# A nanobody against a bacterial DUF465 domain-containing protein

Target, a bacterial DUF465 domain-containing protein: MTSNHQQREQASPSFDELQASHRQYEQRLEELKKKAWLTPDEELEEKRLKKLKLQLNDQMASLRRAVS

Starting nanobody, numbered sequentially along the chain: QVQLQESGGGLVQAGGSLRLSCAASGHTSSIVSNGWFRQAPGKEREFVGAIKVEFGTLSYADSVKDRFTISRDNAKNTVYLEMNNLKPEDTAVYYCAARVAIPIGGGLYDVRHYWGQGTQVTVSS

Modelled complex:
């Protein structure tokens, strides 16, 4: 009997792992919000982190539907 | 739709002090921070310092950190640059800037920068 569980776990992050990444991006965004002025590189980082958060939200929503 | 007007520039002897003001008008409630920049002849515009409207968090360039002070009067939508112990190398046009964040949905926002016309500061020996 072959375990599909091992193959899926190697390829897919868990909901908890996605949540941890989402919290890390939120924390970095809060650090940037505290700065009085952002450099151009920091402004680009801020935009990228917001896109990554949206992608994680989509992935977490899809994972909840698939797992339940 | 933010307009910025600097004032308070002029000629001062080395070791002296000046206070610059920057009055904001228009959609000022969207301003998240104010910055001061300067440009000397033949040089690129450089950062001097900034203040975040929320909580008054401050940042300064190392070259001015112990001599310049930024403050903000939220009721007047005016930011100040107090310059002390001025040196000839502080001679420049000083510009006020505003960073404005406009929500566009989905947790994203558009950032815009507005600039004043500048005020001349000249420090003589």
């Amino acid at each position: 009997m072959t375990s599909n569980h091992q193959q899926r776990e190697q390829a897919s992050p868990s909901f908890d792992e996605l949540q941890a990444s989402h919290r890390q991006y939120e924390q970095r965004l809060e650090e940037l919000k505290k700065k009085a002025w952002l450099t151009p590189d920091e402004e680009l980082e801020e935009k990228r982190l917001k896109k990554l958060k949206l992608q994680l939200n989509d992935q977490m929503a899809s994972l909840r539907r698939a797992v339940s | 739709q933010v307009q910025l007007q600097e004032s308070g520039g002029g000629l001062v002897q080395a070791g002296g002090s000046l206070r610059l003001s920057c009055a904001a008008s228009g959609h000022t409630s969207s301003i998240v921070s104010n910055g001061w920049f300067r440009q000397a002849p033949g040089k690129e515009r450089e950062f001097v310092g900034a203040i975040k409207v929320e909580f008054g968090t401050l940042s300064y360039a190392d070259s001015v950190k112990d001599r310049f002070t930024i403050s903000r009067d939220n009721a007047k939508n005016t930011v100040y640059l107090e310059m002390n112990n001025l040196k000839p190398e502080d001679t420049a046009v000083y510009y006020c800037a505003a960073r404005v964040a406009i929500p566009i949905g989905g947790g994203l926002y558009d950032v815009r920068h507005y600039w004043g016309q500048g005020t001349q500061v000249t420090v003589s020996s």

All structures and binding outcomes described here are computed predictions, not measurements.

## Trial 1: Y109D

With Y109D in the binder's CDR3, predicted affinity is higher than for the starting design. The tyrosine rests against target K50, a helix residue, and the aspartate forms a salt bridge with the same lysine. Pairing with the lysine's charge appears to be worth more than lying against it, even though binder R99 loses touch with target L38. This variant becomes the working design.

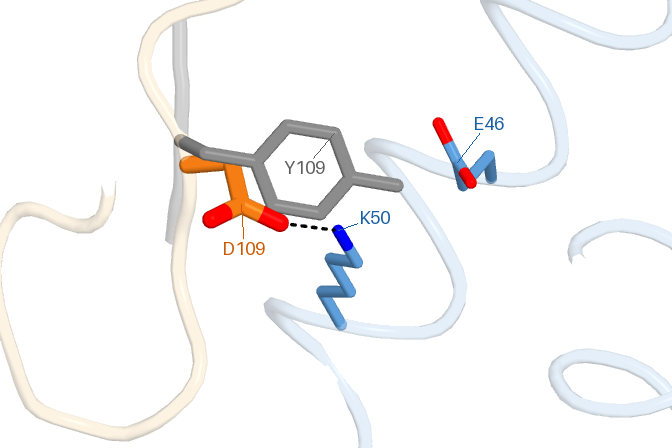
Y109D is shown with target E46 and K50, with the old side chain gray, the new one orange and target residues blue, as in all the close-ups. In every panel, a dashed line is a polar contact in that particular model; a bond that most other predictions lack is treated as absent in the text.

## Trial 2: K52Y/V111Y

K52Y/V111Y is predicted to weaken binding greatly. In the working design, K52 in CDR2 hydrogen-bonds to the backbone of target K33 and lies against target K33, K34 and A36, while V111 in CDR3 only grazes target E43. The variant cannot be placed reliably on the target. An aromatic ring may be too bulky for the close approach at position 52, but either tyrosine could be responsible. Neither is kept.

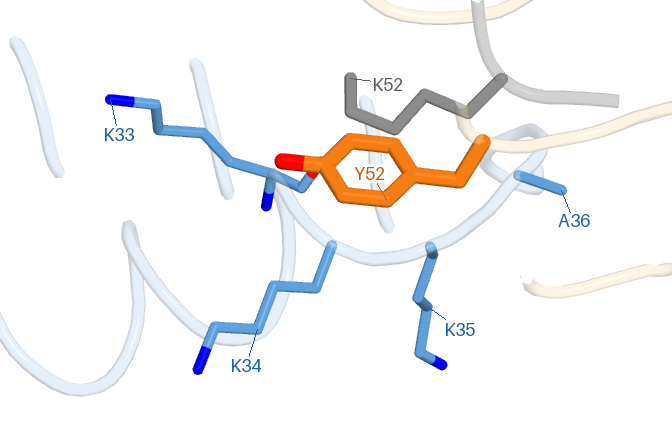
K52Y is shown with target K33, K34, K35 and A36.

## Trial 3: A97V/H113L

The CDR3 pair A97V/H113L ranks lower than the working design. Both positions touch target W37 before and after the change. However, the histidine also contacts target E43 and hydrogen-bonds to it, which a leucine side chain cannot do. Losing this polar partner is a plausible cause, although crowding by the larger valine may contribute. A97 and H113 stay.

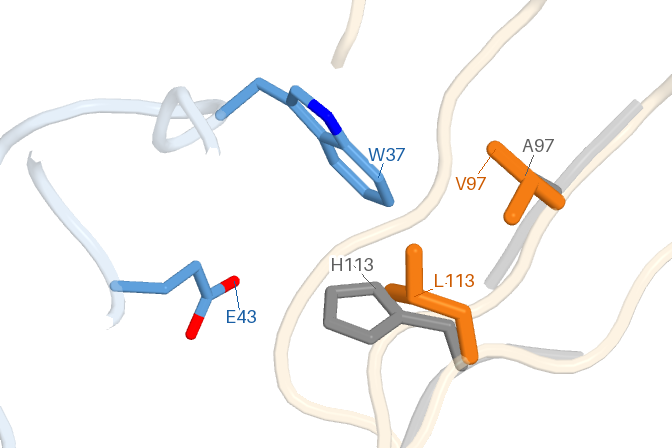
H113L and A97V are shown with target W37 and E43.

## Trial 4: S33F/E54D

Predicted binding is sharply reduced by S33F/E54D. Binder S33, in CDR1, hydrogen-bonds to the backbone of target A36 and sits against target W37, whereas binder E54, in CDR2, has only marginal contact with target K33. No dependable binding mode emerges for the variant. Phenylalanine removes the serine hydroxyl and adds a large ring beside the target loop, making it the likelier culprit, though the pair does not isolate it. Both mutations are dropped.

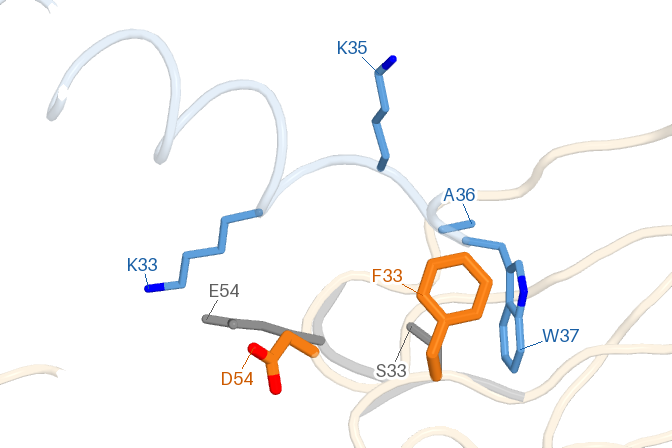
S33F and E54D are shown with target K33, K35, A36 and W37, with the variant laid onto the earlier design's pose.

## Trial 5: G107R/L108S

For G107R/L108S in CDR3, predicted affinity is lower. The glycine just brushes target K50, and the leucine lies against target K50 and L54. Neither replacement keeps a consistent contact. Binder R99 regains target L38, but the salt bridge from binder D109 to target K50 disappears.

Serine offers little nonpolar surface to the helix, and arginine adds positive charge near a lysine while removing glycine's backbone freedom. Either change could unsettle this part of the loop. The working design is retained.

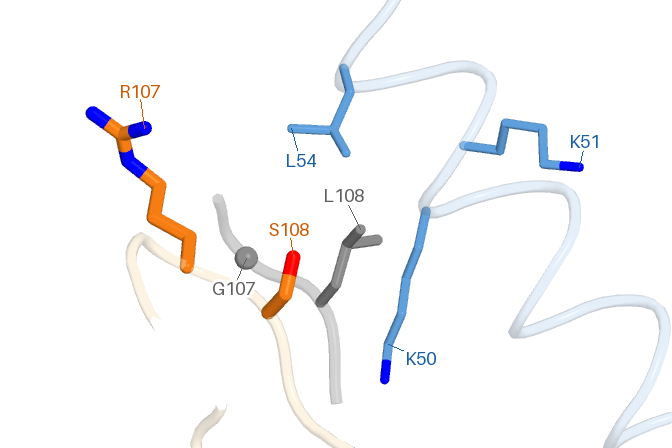
L108S and G107R are shown with target K50, K51 and L54.

## Trial 6: A50L

A50L, in CDR2, ranks far lower than the working design. The alanine's methyl group fits against target A36 and W37, and with leucine there the prediction no longer settles on a trustworthy complex. Since this is the only mutation, the loss belongs to position 50. The likely reason is lack of room: extra hydrophobic surface is of no use if it keeps the target loop from seating. A50 stays.

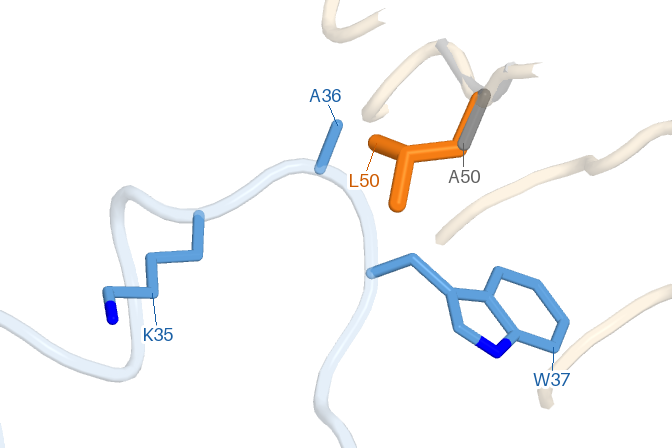
A50L is shown with target K35, A36 and W37, with the variant laid onto the earlier design's pose.

## Trial 7: R99M/V111N

The CDR3 mutations R99M/V111N are predicted to weaken binding. The arginine lies against target W37 and forms salt bridges with target E43 and E46. Methionine preserves the tryptophan contact but has no charge to offer the glutamates. Position 111 remains peripheral, with the valine skimming target E43 and the asparagine skimming both glutamates. The missing positive charge is the most natural explanation, although the two effects are not separated. Neither mutation is carried forward.

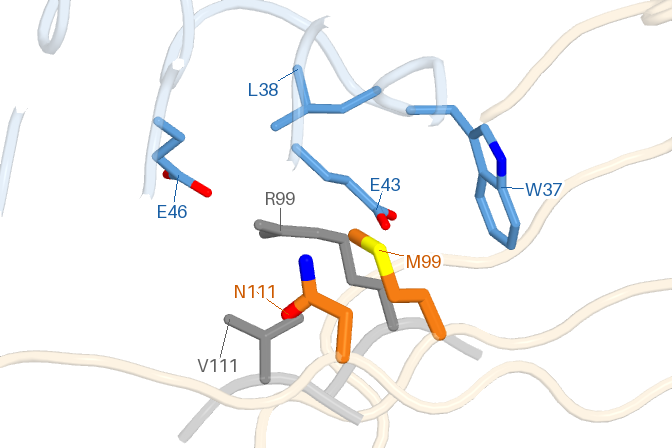
R99M and V111N are shown with target W37, L38, E43 and E46.

## Trial 8: K52N

With K52N in CDR2, predicted binding is improved. The asparagine gives up the lysine's packing against target K33, K34 and A36, but keeps a hydrogen bond to the backbone of K33 and adds one to the backbone of K35. Its neighbours also engage: binder F55 now lies against target K33 and K34, and binder T57 hydrogen-bonds to the backbone of target K34.

A short, neutral amide suits exposed backbone because it can both donate and accept hydrogen bonds. Removing a long, positive side chain from beside these target lysines probably also lets CDR2 settle more closely. K52N joins Y109D in the working design.

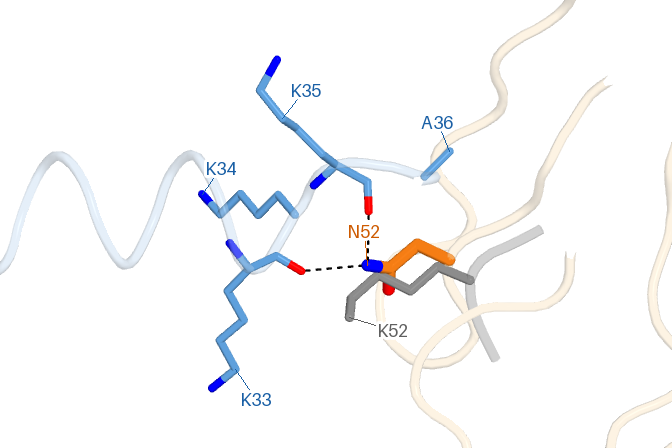
K52N is shown with target K33, K34, K35 and A36.

## Trial 9: E54R

E54R in CDR2 leaves predicted binding essentially unchanged. The glutamate makes only glancing contact with target K33, and the arginine puts a like charge near that lysine. One might expect repulsion to matter, but flexible side chains at the edge of an interface can often turn toward water, which may be what happens here. The working design keeps E54.

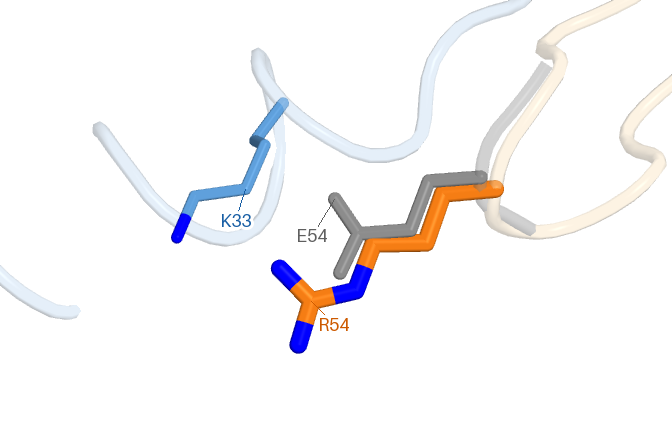
E54R is shown with target K33.

## Trial 10: N52E

N52E lowers predicted affinity. The asparagine's hydrogen bonds to the backbone of target K33 and K35 are lost, and the glutamate merely rests against K35. Binder T57 gains some packing with target K34, evidently too little to compensate. A negative charge might seem well suited to a run of lysines, but a carboxylate cannot donate a hydrogen bond to a backbone carbonyl. Backbone recognition appears to matter more than charge at this position, and N52 stays.

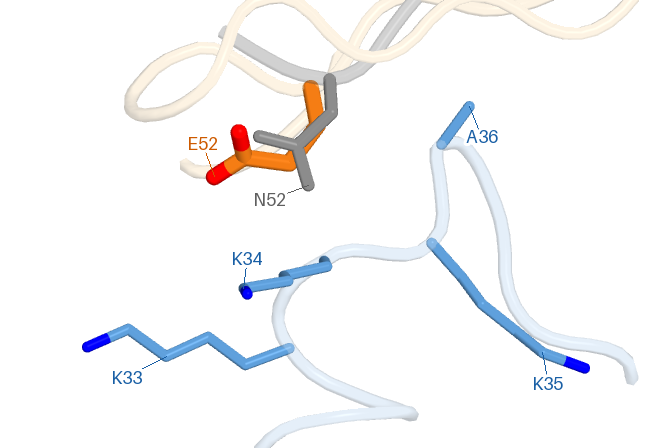
N52E is shown with target K33, K34, K35 and A36.

## Trial 11: R112E

The CDR3 charge reversal R112E ranks about level with the working design. Neither side chain makes a lasting contact with the target, which probably explains the indifference. A backbone hydrogen bond appears between binder D109 and target K50, without a discernible effect on the outcome. The mutation is not adopted.

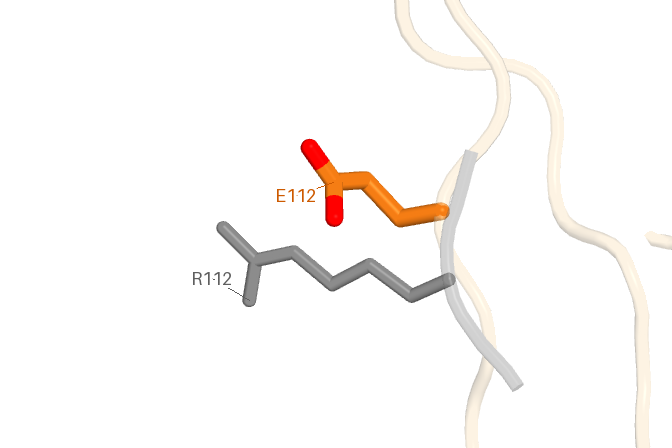
R112E is shown with no target residue close enough to be drawn.

## Trial 12: I51A

Predicted affinity is about the same with I51A in CDR2. Isoleucine and alanine alike only graze target A36. Although the position lies between the sensitive binder residues A50 and N52, its side chain seems to add little to the interface. Adjacent residues in a strand generally point in opposite directions, so their roles can differ widely. I51 is retained.

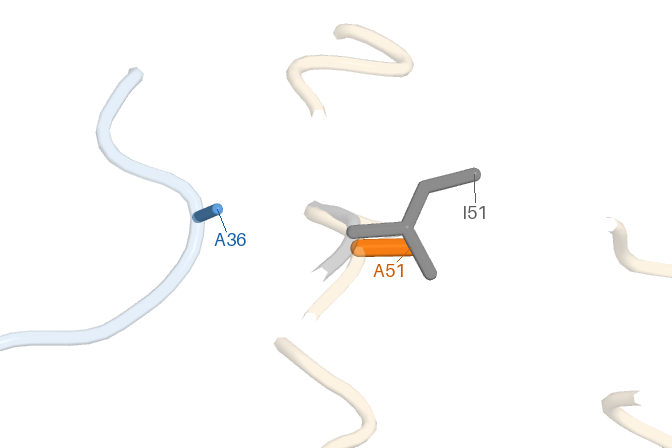
I51A is shown with target A36.

## Trial 13: N34D

N34D in CDR1 has no clear effect on predicted binding. Asparagine and aspartate are similar in size and shape, and each sits at the fringe of target W37. The new charge finds no partner on the target and appears to disturb nothing. The working design keeps N34.

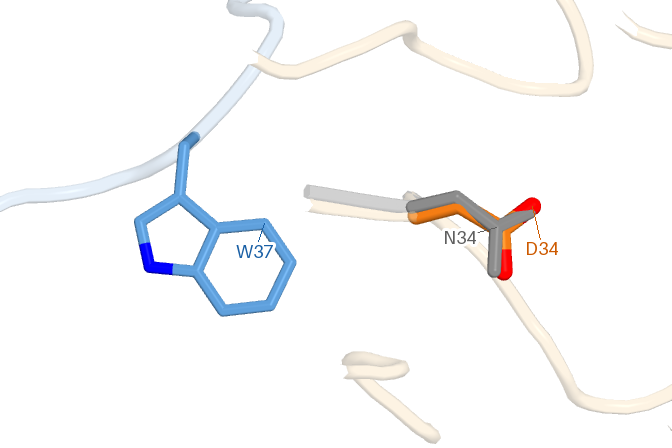
N34D is shown with target W37.

## Trial 14: F55D

With F55D in CDR2, predicted affinity is much lower. The phenylalanine lies against target K33 and K34, whereas the aspartate scarcely reaches K34 and forms no salt bridge. The hydrogen bond from binder T57 to the backbone of target K34 is lost as well.

Lysine has a long hydrocarbon stem beneath its charged tip, and an aromatic ring can cover that stem. Here such packing seems to hold CDR2 in place. Replacing an aromatic residue with aspartate is favored beside target K50 in trial 1, so the choice evidently depends on local geometry. F55 stays.

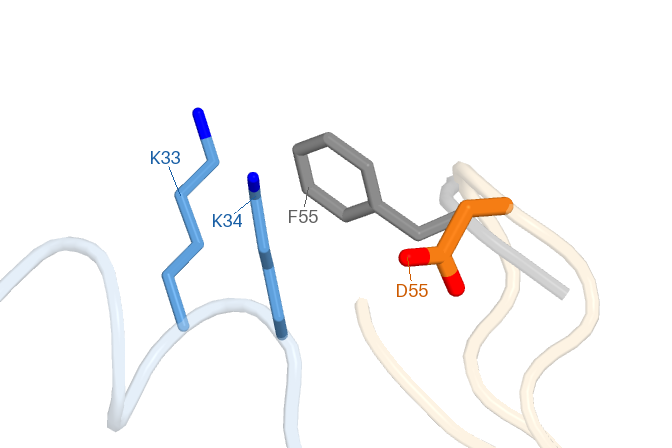
F55D is shown with target K33 and K34.

## Trial 15: A50V/N52H

The CDR2 pair A50V/N52H is predicted to weaken binding severely. In the working design, the alanine fits against target A36 and W37, and the asparagine bonds to the backbone of target K33 and K35. The variant has no convincing placement on the target. Both mutations add bulk where the fit seems close, consistent with the result for A50L, but their shares of the loss are unknown. Both are discarded.

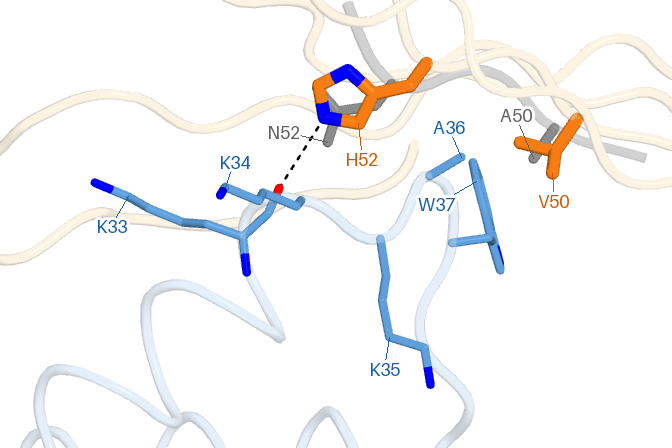
N52H and A50V are shown with target K33, K34, K35, A36 and W37.

## Trial 16: R99K/A101S

R99K/A101S in CDR3 ranks higher than the working design. Lysine preserves the arginine's salt bridges with target E43 and E46 and its contact with target W37, while trading packing against target L38 for packing against E43. Binder D109 also nestles against target K50. Position 101 has no persistent target contact as either alanine or serine.

The slimmer lysine may fit better while supplying the charge that methionine lacks in trial 7. The serine could also act through the shape of the loop, so the gain belongs to the pair. Both mutations are kept.

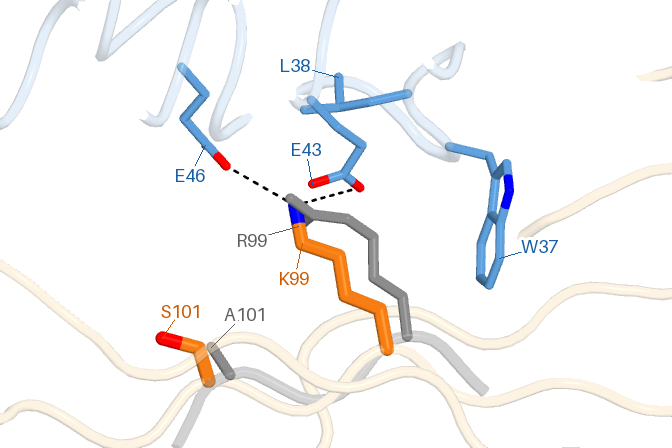
R99K and A101S are shown with target W37, L38, E43 and E46.

## The final design

The best design overall carries K52N/R99K/A101S/Y109D. Its predicted affinity is far higher than that of the starting nanobody, and its interface is modelled with confidence.

Final sequence: QVQLQESGGGLVQAGGSLRLSCAASGHTSSIVSNGWFRQAPGKEREFVGAINVEFGTLSYADSVKDRFTISRDNAKNTVYLEMNNLKPEDTAVYYCAAKVSIPIGGGLDDVRHYWGQGTQVTVSS

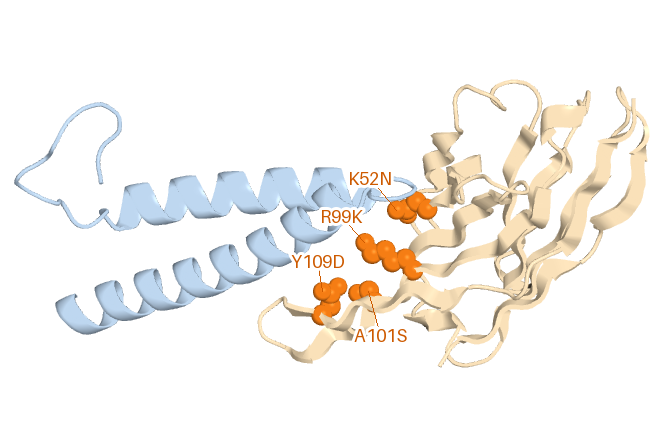
The whole final complex is shown with the target pale blue, the binder pale orange and the side chains that differ from the start as orange spheres.

## What this target wants from a binder

The predictions favor a close-fitting pocket for target W37, formed by binder S33, A50, A97, K99 and H113 together with the framework residues F37 and F47, which are never varied. Position 50 needs to stay small, and the paired mutations suggest the same for positions 33 and 97.

Along target K33 to A36, the predictions favor backbone hydrogen bonds from compact polar residues, namely binder S33, N52 and T57, with the ring of F55 covering the target lysines. On the target helix from E43 to L54, they favor matched chemistry: a positive side chain at binder position 99 for the glutamates, a hydrogen-bonding one at 113, a hydrophobic one at 108 and an acid at 109 for target K50. The evidence for positions 99, 108 and 113 comes from paired mutations and is less direct.

The changes to avoid are added bulk around the target's tryptophan loop, loss of the polar partners for its glutamates, and acids at binder positions 52 or 55, however inviting the nearby lysines look. The single mutations tried at the peripheral binder positions 34, 51, 54 and 112 make little difference to predicted binding.